Q: The target is an ArsR family transcriptional regulator from Gammaproteobacteria.

Target sequence: MSTLTPVVLFKALADDTRARICLLLAQRGELCVCDLTAALAASQPKVSRHLALLRSAGLLSDRRAGHWVYYRLAVTLPSWVTEVLDHSAAGNVAWLAESIARLPPSGCCD

Starting binder sequence: GPEGLSKKEQAEIAAFLEKEMIAHAEFLEELVDQGKVTEEDEEFLDELFDQMFNAIYALDFRRATSLQKQIEAVLKRILQ

Computed backbone of the complex, before any changes:
């Protein structure tokens, strides 16, 4: 079992795309891959690679429903990790604002 | 599914291929951090990783293995 240490967390978050993914999920709970691609204004292949890296680090879990993959922060995260992410999202609303504005109003996988 | 493989064997091969794919993705991130990867190469590799992920999910192991070899060839070229 991989152990989520501070170095593992901070290395995983030391990328603009991965940081935005984690903070968006902290704010919204669960998003599908097409919500994330819209929010990040990035190609699905790029977003998918970063999601795989985050899942491998133990930060995300996924579920599949039909042709869609949904992501959330892993429920097993220790509280110190969720607190870092929650405080980061709360303190950086302006930094996230364009990504949030790009999210479809009703979700794209509904 | 792949002919002659049990569901357990399919899951084991899929897990192995996913672990290999993640290792290559981690190596790509190291090369990006070192400034060794052009935007064009990164976009091309992004596409190959996405196709490999989908092939593993579909239990198309021949295609997944072929894509892995393509990823390896691009990474090797970047290192030259």
């Amino acid at each position: 079992m991989s152990t989520l240490t501070p170095v593992v967390l901070f290395k995983a978050l030391a990328d603009d795309t991965r940081a935005r993914i984690c903070l968006l999920l902290a704010q919204r709970g669960e998003l599908c891959v097409c919500d994330l691609t819209a929010a990040l204004a990035a190609s699905q292949p790029k977003v998918s690679r970063h999601l795989a890296l985050l899942r491998s680090a133990g930060l995300l879990s996924d579920r599949r429903a039909g042709h869609w993959v949904y992501y959330r922060l892993a429920v097993t995260l220790p509280s110190w990790v969720t607190e870092v992410l929650d405080h980061s999202a709360a303190g950086n609303v302006a930094w996230l604002a364009e990504s949030i504005a790009r999210l479809p109003p009703s979700g794209c996988c509904d | 599914g792949p002919e002659g493989l049990s569901k357990k064997e399919q899951a084991e091969i899929a897990a192995f291929l996913e672990k290999e794919m993640i290792a290559h993705a981690e190596f790509l991130e190291e090369l990006v951090d070192q400034g060794k990867v052009t935007e064009e190469d990164e976009e091309f590799l992004d596409e190959l990783f996405d196709q490999m992920f989908n092939a593993i999910y579909a239990l198309d192991f021949r295609r997944a293995t072929s894509l892995q070899k393509q990823i390896e060839a691009v990474l090797k070229r970047i290192l030259q």

A: All structures and binding changes here are computer predictions, not laboratory measurements.

Q: What happens on changing aspartate 50 to valine in the binder's second helix?

A: This is predicted to weaken binding. Valine rests against the target's Pro45 as aspartate does and gains no partner, while the binder's Glu29 loses contact with the target's Leu53. A small hydrophobic side chain seems insufficient here, and the starting design stays.

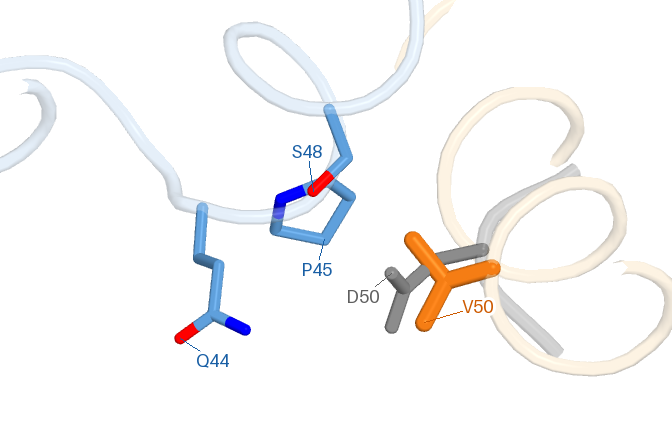
Aspartate 50 to valine, with the old side chain gray, the new one orange, and target residues Gln44, Pro45 and Ser48 blue. In every panel, a dashed line is a polar contact in that particular model; the description keeps to bonds found in a majority of the models.

Q: What about alanine 25 to aspartate in the first helix, together with leucine 59 to glycine in a loop?

A: The predicted effect is strongly negative, so neither is kept. Ala25 lies against the target's Arg49 and Leu53, whereas Leu59 has no consistent target contact. The variant cannot be placed reliably on the target. A charge beside Leu53 or a looser loop could be responsible, but their effects cannot be separated.

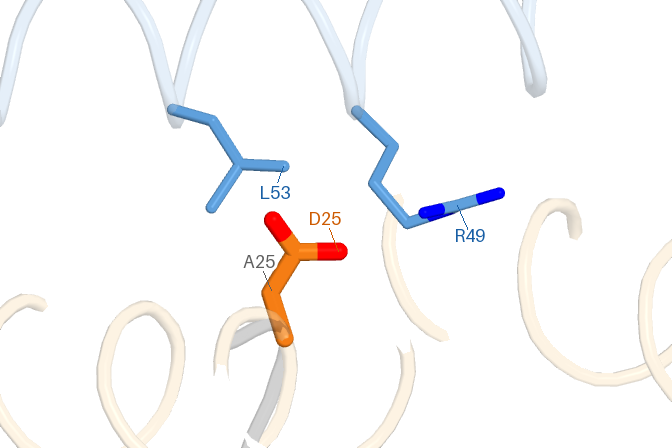
Alanine 25 to aspartate, overlaid on the earlier design's pose, with target residues Arg49 and Leu53.

Q: And aspartate 50 to phenylalanine?

A: This substitution is predicted to strengthen binding and gives the best design so far. Where aspartate touches only the target's Pro45, the ring spans Gln44, Pro45 and Ser48, suggesting that this patch suits a broad side chain. Elsewhere, the binder's Asp46 gains packing against the target's Arg49 as the binder's Phe49 loses it.

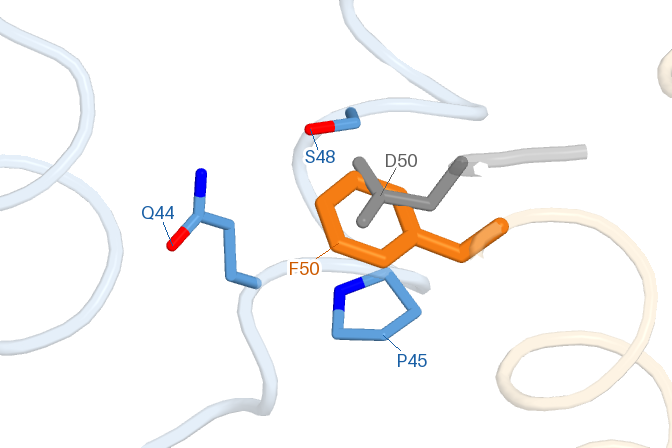
Aspartate 50 to phenylalanine beside target residues Gln44, Pro45 and Ser48.

Q: With Phe50 in place, what does glycine 1 to aspartate do?

A: Predicted binding is essentially unchanged. Neither residue holds a contact with the target from this loop at the start of the binder, and glycine stays.

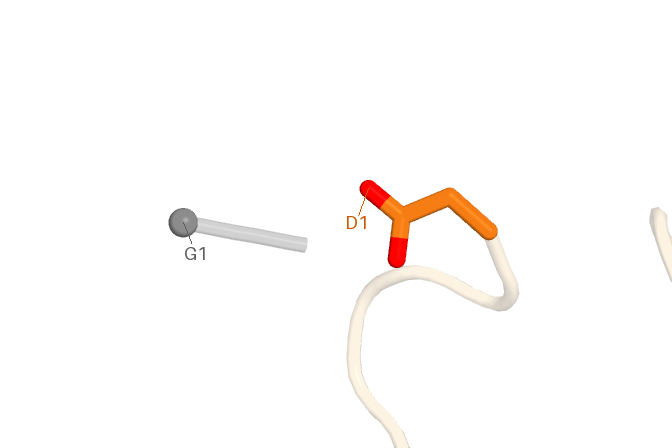
Glycine 1 to aspartate, with the old binder overlaid on the new pose and no target residue nearby.

Q: How does the first helix take glutamate 18 to tyrosine plus glutamate 29 to isoleucine?

A: The pair is predicted to destabilize the complex severely and is dropped. Glu18 forms a salt bridge with the target's Arg55, and Glu29 with its Arg18 and Arg49. Neutral replacements cannot make these charge pairs, which may explain the result, though the variant's binding position is uncertain and neither substitution can be blamed alone.

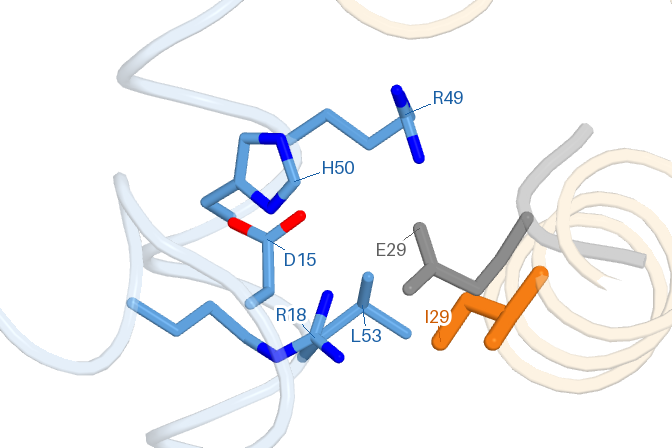
Glutamate 29 to isoleucine with target residues Asp15, Arg18, Arg49, His50 and Leu53.

Q: What about glutamate 29 to tyrosine by itself?

A: It is far inferior by the score, and no dependable arrangement of the complex emerges. Although Glu29 sits near a like charge, the target's Asp15, its two salt bridges to arginines apparently outweigh that repulsion. Glutamate is retained.

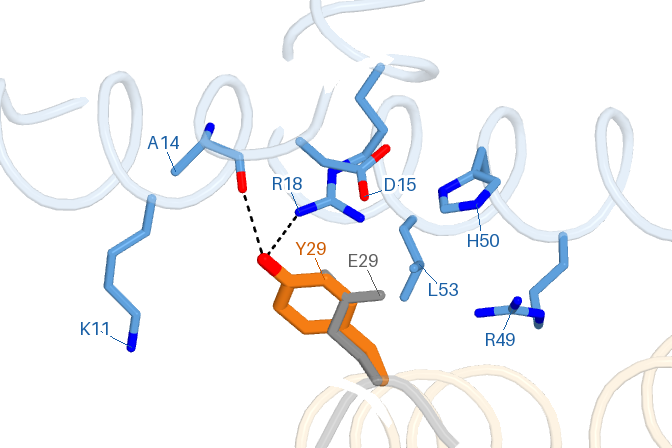
Glutamate 29 to tyrosine among target residues including Asp15, Arg18, Arg49 and Leu53.

Q: In the binder's third helix, what comes of serine 66 to threonine?

A: The predicted effect is neutral. Threonine adds a methyl group at a position where neither side chain engages the target consistently, and serine stays.

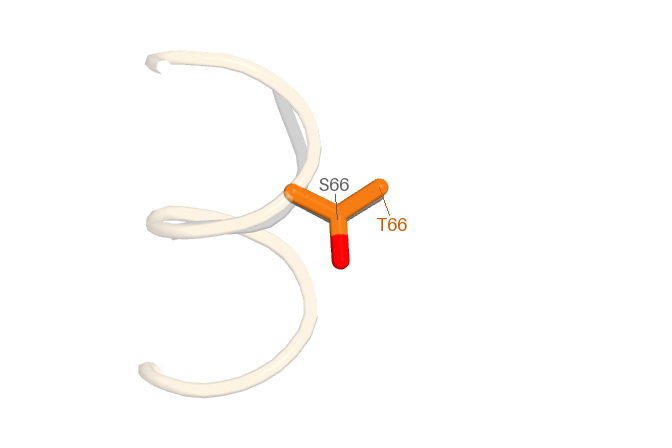
Serine 66 to threonine, with no target residue close enough to draw.

Q: And next door, leucine 67 to tyrosine?

A: By the score, it is about level with the best design so far. The larger aromatic side chain finds no lasting target contact, just as leucine finds none, and is not carried forward.

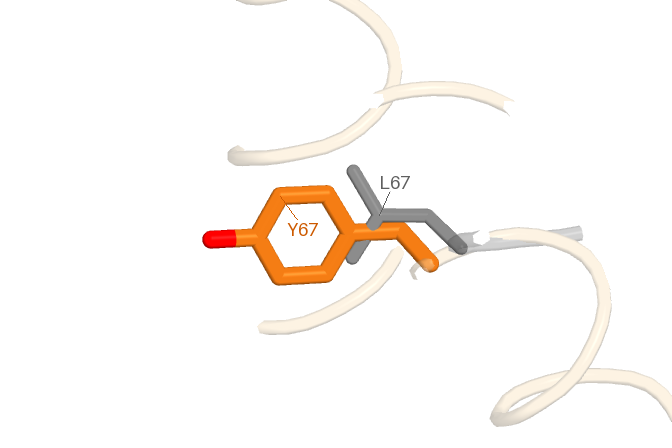
Leucine 67 to tyrosine, with no target residue in range.

Q: How does phenylalanine 50 to isoleucine fare?

A: It is predicted to impair binding greatly, so Phe50 stays. Isoleucine touches the target's Pro45 and Ser48 but misses Gln44. Packing against the target's Arg49 shifts from the binder's Asp46 back to Phe49, and the binder's Tyr57 meets the target's Arg64. As with valine, a side chain branched near the backbone may fit this patch poorly despite being hydrophobic.

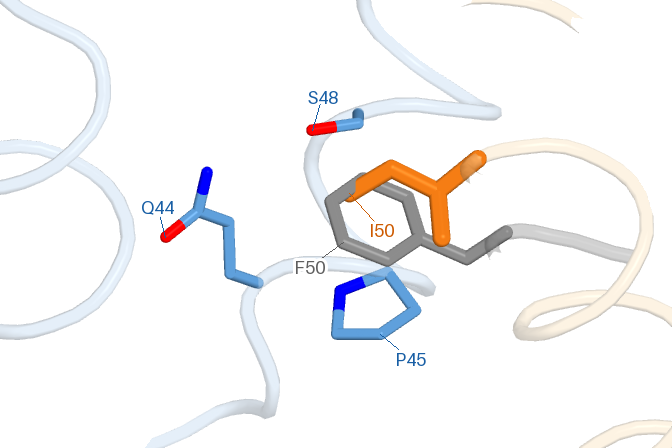
Phenylalanine 50 to isoleucine beside target residues Gln44, Pro45 and Ser48.

Q: What about glutamate 26 to tryptophan with leucine 28 to aspartate, both in the first helix?

A: Together they leave predicted binding about the same, and neither is adopted. Glu26 only grazes the target's Leu53 and Ser56, while tryptophan lies against Lys11, Ala12, Arg18 and Leu53 and hydrogen bonds to Ser56. Position 28 trades packing on the target's Arg49 for a salt bridge, and the binder's Phe49 replaces Asp46 in packing against that arginine. The contacts do not explain why these additions bring no gain.

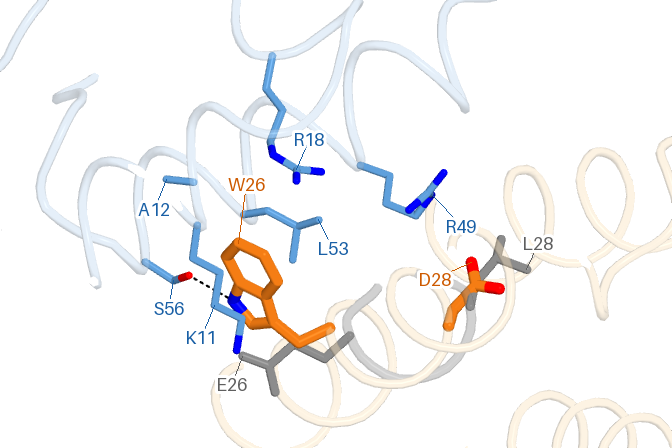
Glutamate 26 to tryptophan and leucine 28 to aspartate, with target residues Lys11, Ala12, Arg18, Arg49, Leu53 and Ser56.

Q: And glutamate 26 to isoleucine alone?

A: There is no appreciable change in predicted binding. Isoleucine skims the target's Leu53 and Ser56 as lightly as glutamate does, so the charge here seems to matter little. Glu26 remains.

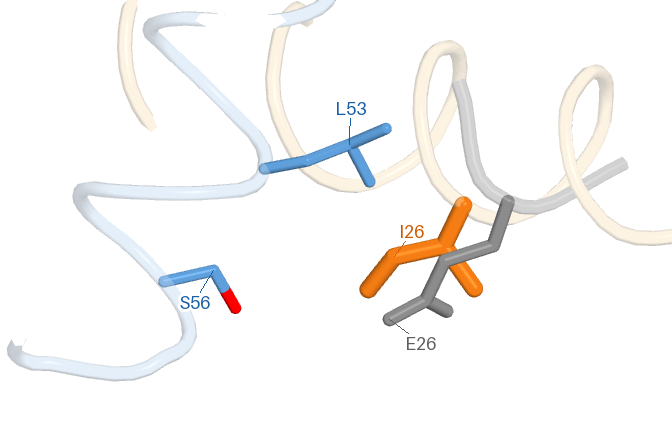
Glutamate 26 to isoleucine near target residues Leu53 and Ser56.

Q: What does aspartate 46 to valine do in the second helix?

A: Binding is predicted to weaken sharply, and aspartate is kept. Asp46 nestles against the target's Pro45, Lys46 and Arg49 and forms a salt bridge with Arg49, while valine retains only Pro45. In the first helix, Ile22 loses the target's Ser56, Ala25 loses its Arg49, and Glu29 no longer sits near its Asp15. The aspartate may therefore help seat both helices.

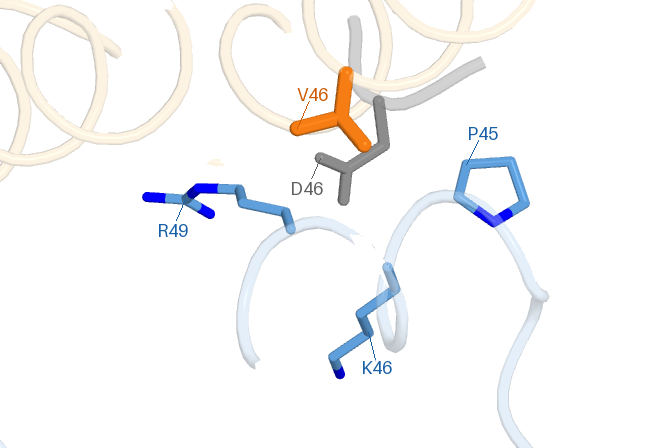
Aspartate 46 to valine with target residues Pro45, Lys46 and Arg49.

Q: How about phenylalanine 50 to histidine?

A: This variant is inferior by the score, so Phe50 stays. Histidine keeps the target's Gln44 and Pro45 but loses Ser48, and the binder's Asp46, Phe49 and Tyr57 change contacts as they do with isoleucine. The smaller, more polar ring probably covers the patch less well.

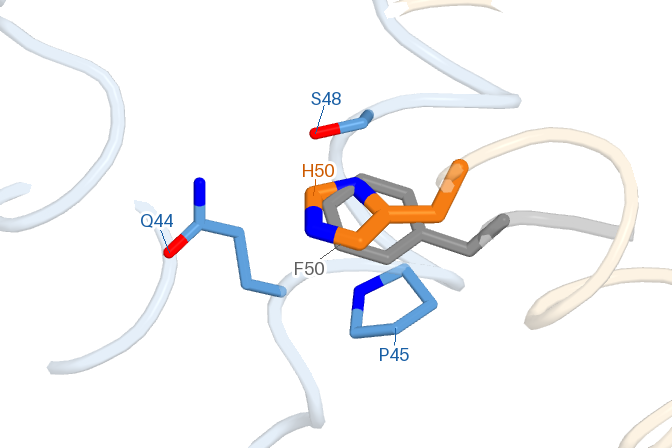
Phenylalanine 50 to histidine beside target residues Gln44, Pro45 and Ser48.

Q: What follows from aspartate 46 to phenylalanine combined with glutamate 47 to isoleucine?

A: The predicted effect is heavily negative, and both are discarded. The variant has no reliable placement from which to read new contacts. Glu47 only brushes the target's Pro45, so losing the salt bridge from Asp46 to the target's Arg49 is the likelier cause. That agrees with the valine result at 46, though this pair does not isolate it.

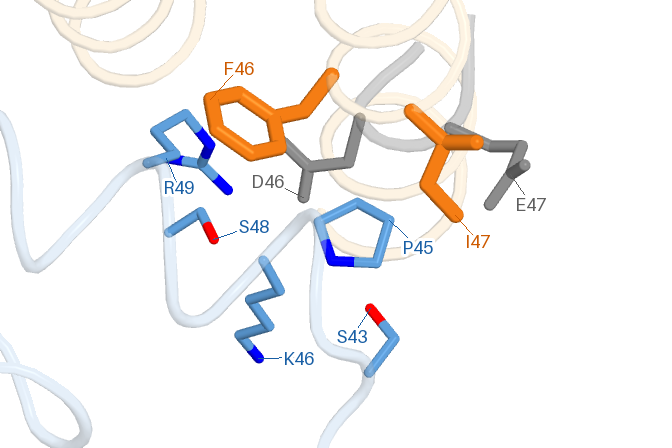
Aspartate 46 to phenylalanine and glutamate 47 to isoleucine, overlaid on the earlier design's pose, with target residues Ser43, Pro45, Lys46, Ser48 and Arg49.

Q: And alanine 25 to isoleucine in the first helix, with tyrosine 57 to glutamate in the second?

A: This pair is predicted to improve binding, and both join Phe50 in the best design so far. Isoleucine meets the same target residues as alanine, Arg49 and Leu53, with more hydrocarbon surface. Tyr57 has no stable contact in the preceding design, whereas glutamate forms a salt bridge with Arg64 on a target strand. The binder's Ile22 loses the target's Ser56. Fuller packing, the new charge pair or both could account for the gain.

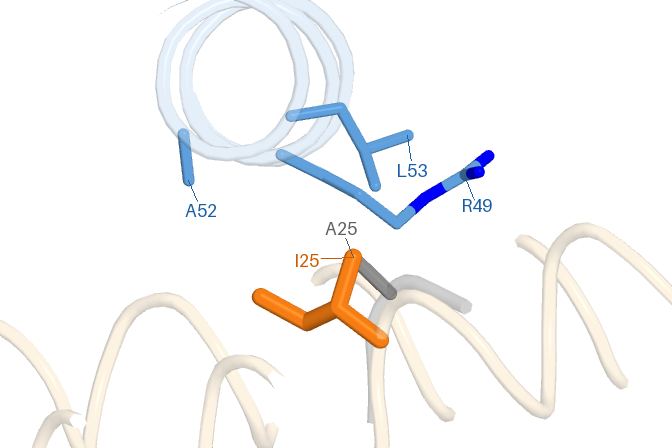
Alanine 25 to isoleucine with target residues Arg49, Ala52 and Leu53.

Q: On that design, what does phenylalanine 53 to tyrosine do in the second helix?

A: The predicted stability of the complex hardly moves. Phe53 has no persistent target contact at this stage, and tyrosine adds a hydrogen bond to the target's Arg64. That bond may merely replace one with water, and the substitution is not kept.

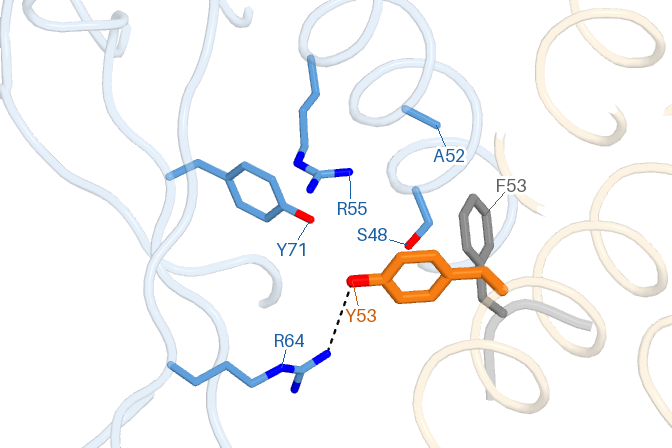
Phenylalanine 53 to tyrosine with target residues Ser48, Ala52, Arg55, Arg64 and Tyr71.

Q: What about glutamate 42 to glutamine in the same helix?

A: It is predicted to impair binding. Glu42 lies against the target's Arg49 and forms a salt bridge with it, but glutamine scarcely reaches it. Since the two side chains are similar in size, the charge is probably what counts. Glu42 stays.

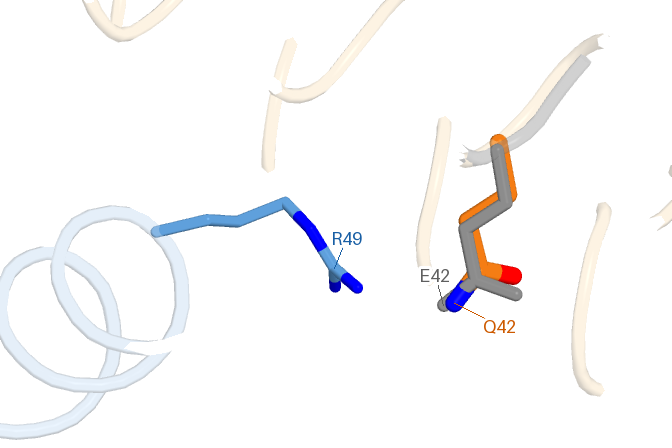
Glutamate 42 to glutamine beside target residue Arg49.

Q: And phenylalanine 53 to glutamate?

A: This is predicted to stabilize the complex and is carried forward. Unlike the unengaged phenylalanine, glutamate forms a salt bridge with the target's Arg55, which also pairs with the binder's Glu18. Elsewhere, the binder's Ile22 regains the target's Ser56, Glu26 loses a hydrogen bond to that serine, and Glu42 loses packing against the target's Arg49 but keeps its salt bridge. Given the neutral result with tyrosine, a charge pair seems more useful here than a ring.

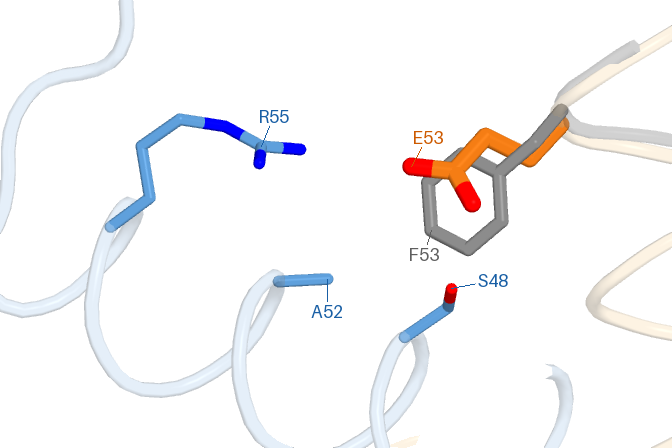
Phenylalanine 53 to glutamate with target residues Ser48, Ala52 and Arg55.

Q: Which design is best overall?

A: It is the one combining alanine 25 to isoleucine, aspartate 50 to phenylalanine, phenylalanine 53 to glutamate and tyrosine 57 to glutamate. It is far superior to the start by the score, and its interface is predicted with confidence.

Its sequence is: GPEGLSKKEQAEIAAFLEKEMIAHIEFLEELVDQGKVTEEDEEFLDELFFQMENAIEALDFRRATSLQKQIEAVLKRILQ

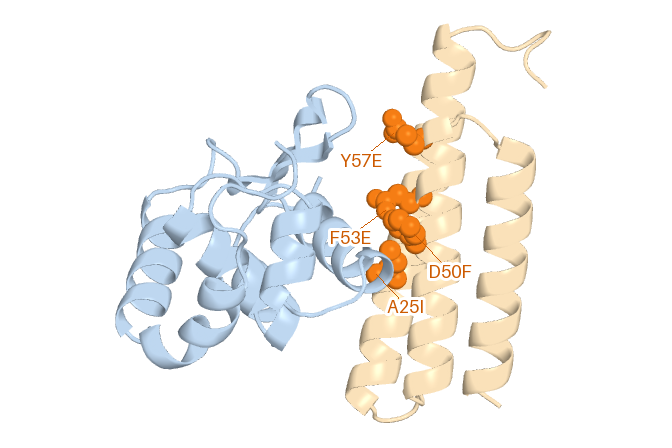
The whole final complex, with the target pale blue, the binder pale orange and the side chains that differ from the start as orange spheres.

Q: What does this target want from a binder?

A: The predictions favor acidic side chains on the binder's first two helices, facing the target's arginines. Glu29, Glu42 and Asp46 surround the target's Arg49, with Glu29 also reaching its Arg18. Glu18 and Glu53 pair with its Arg55, and Glu57 with its Arg64, although positions 18 and 57 are never varied alone.

They also favor a broad, nonpolar ring at binder position 50, over the target's Gln44, Pro45 and Ser48. Hydrophobic Ile22, Ile25 and Leu28 complete the modelled interface along the target helix from Arg49 to Ser56.

The predictions argue against removing the charge at binder positions 29, 42 or 46, against valine, isoleucine or histidine at 50 and, less certainly, against aspartate at 25. The substitutions at 1, 26, 66 and 67 make little difference, and extra contacts alone do not guarantee stronger predicted binding.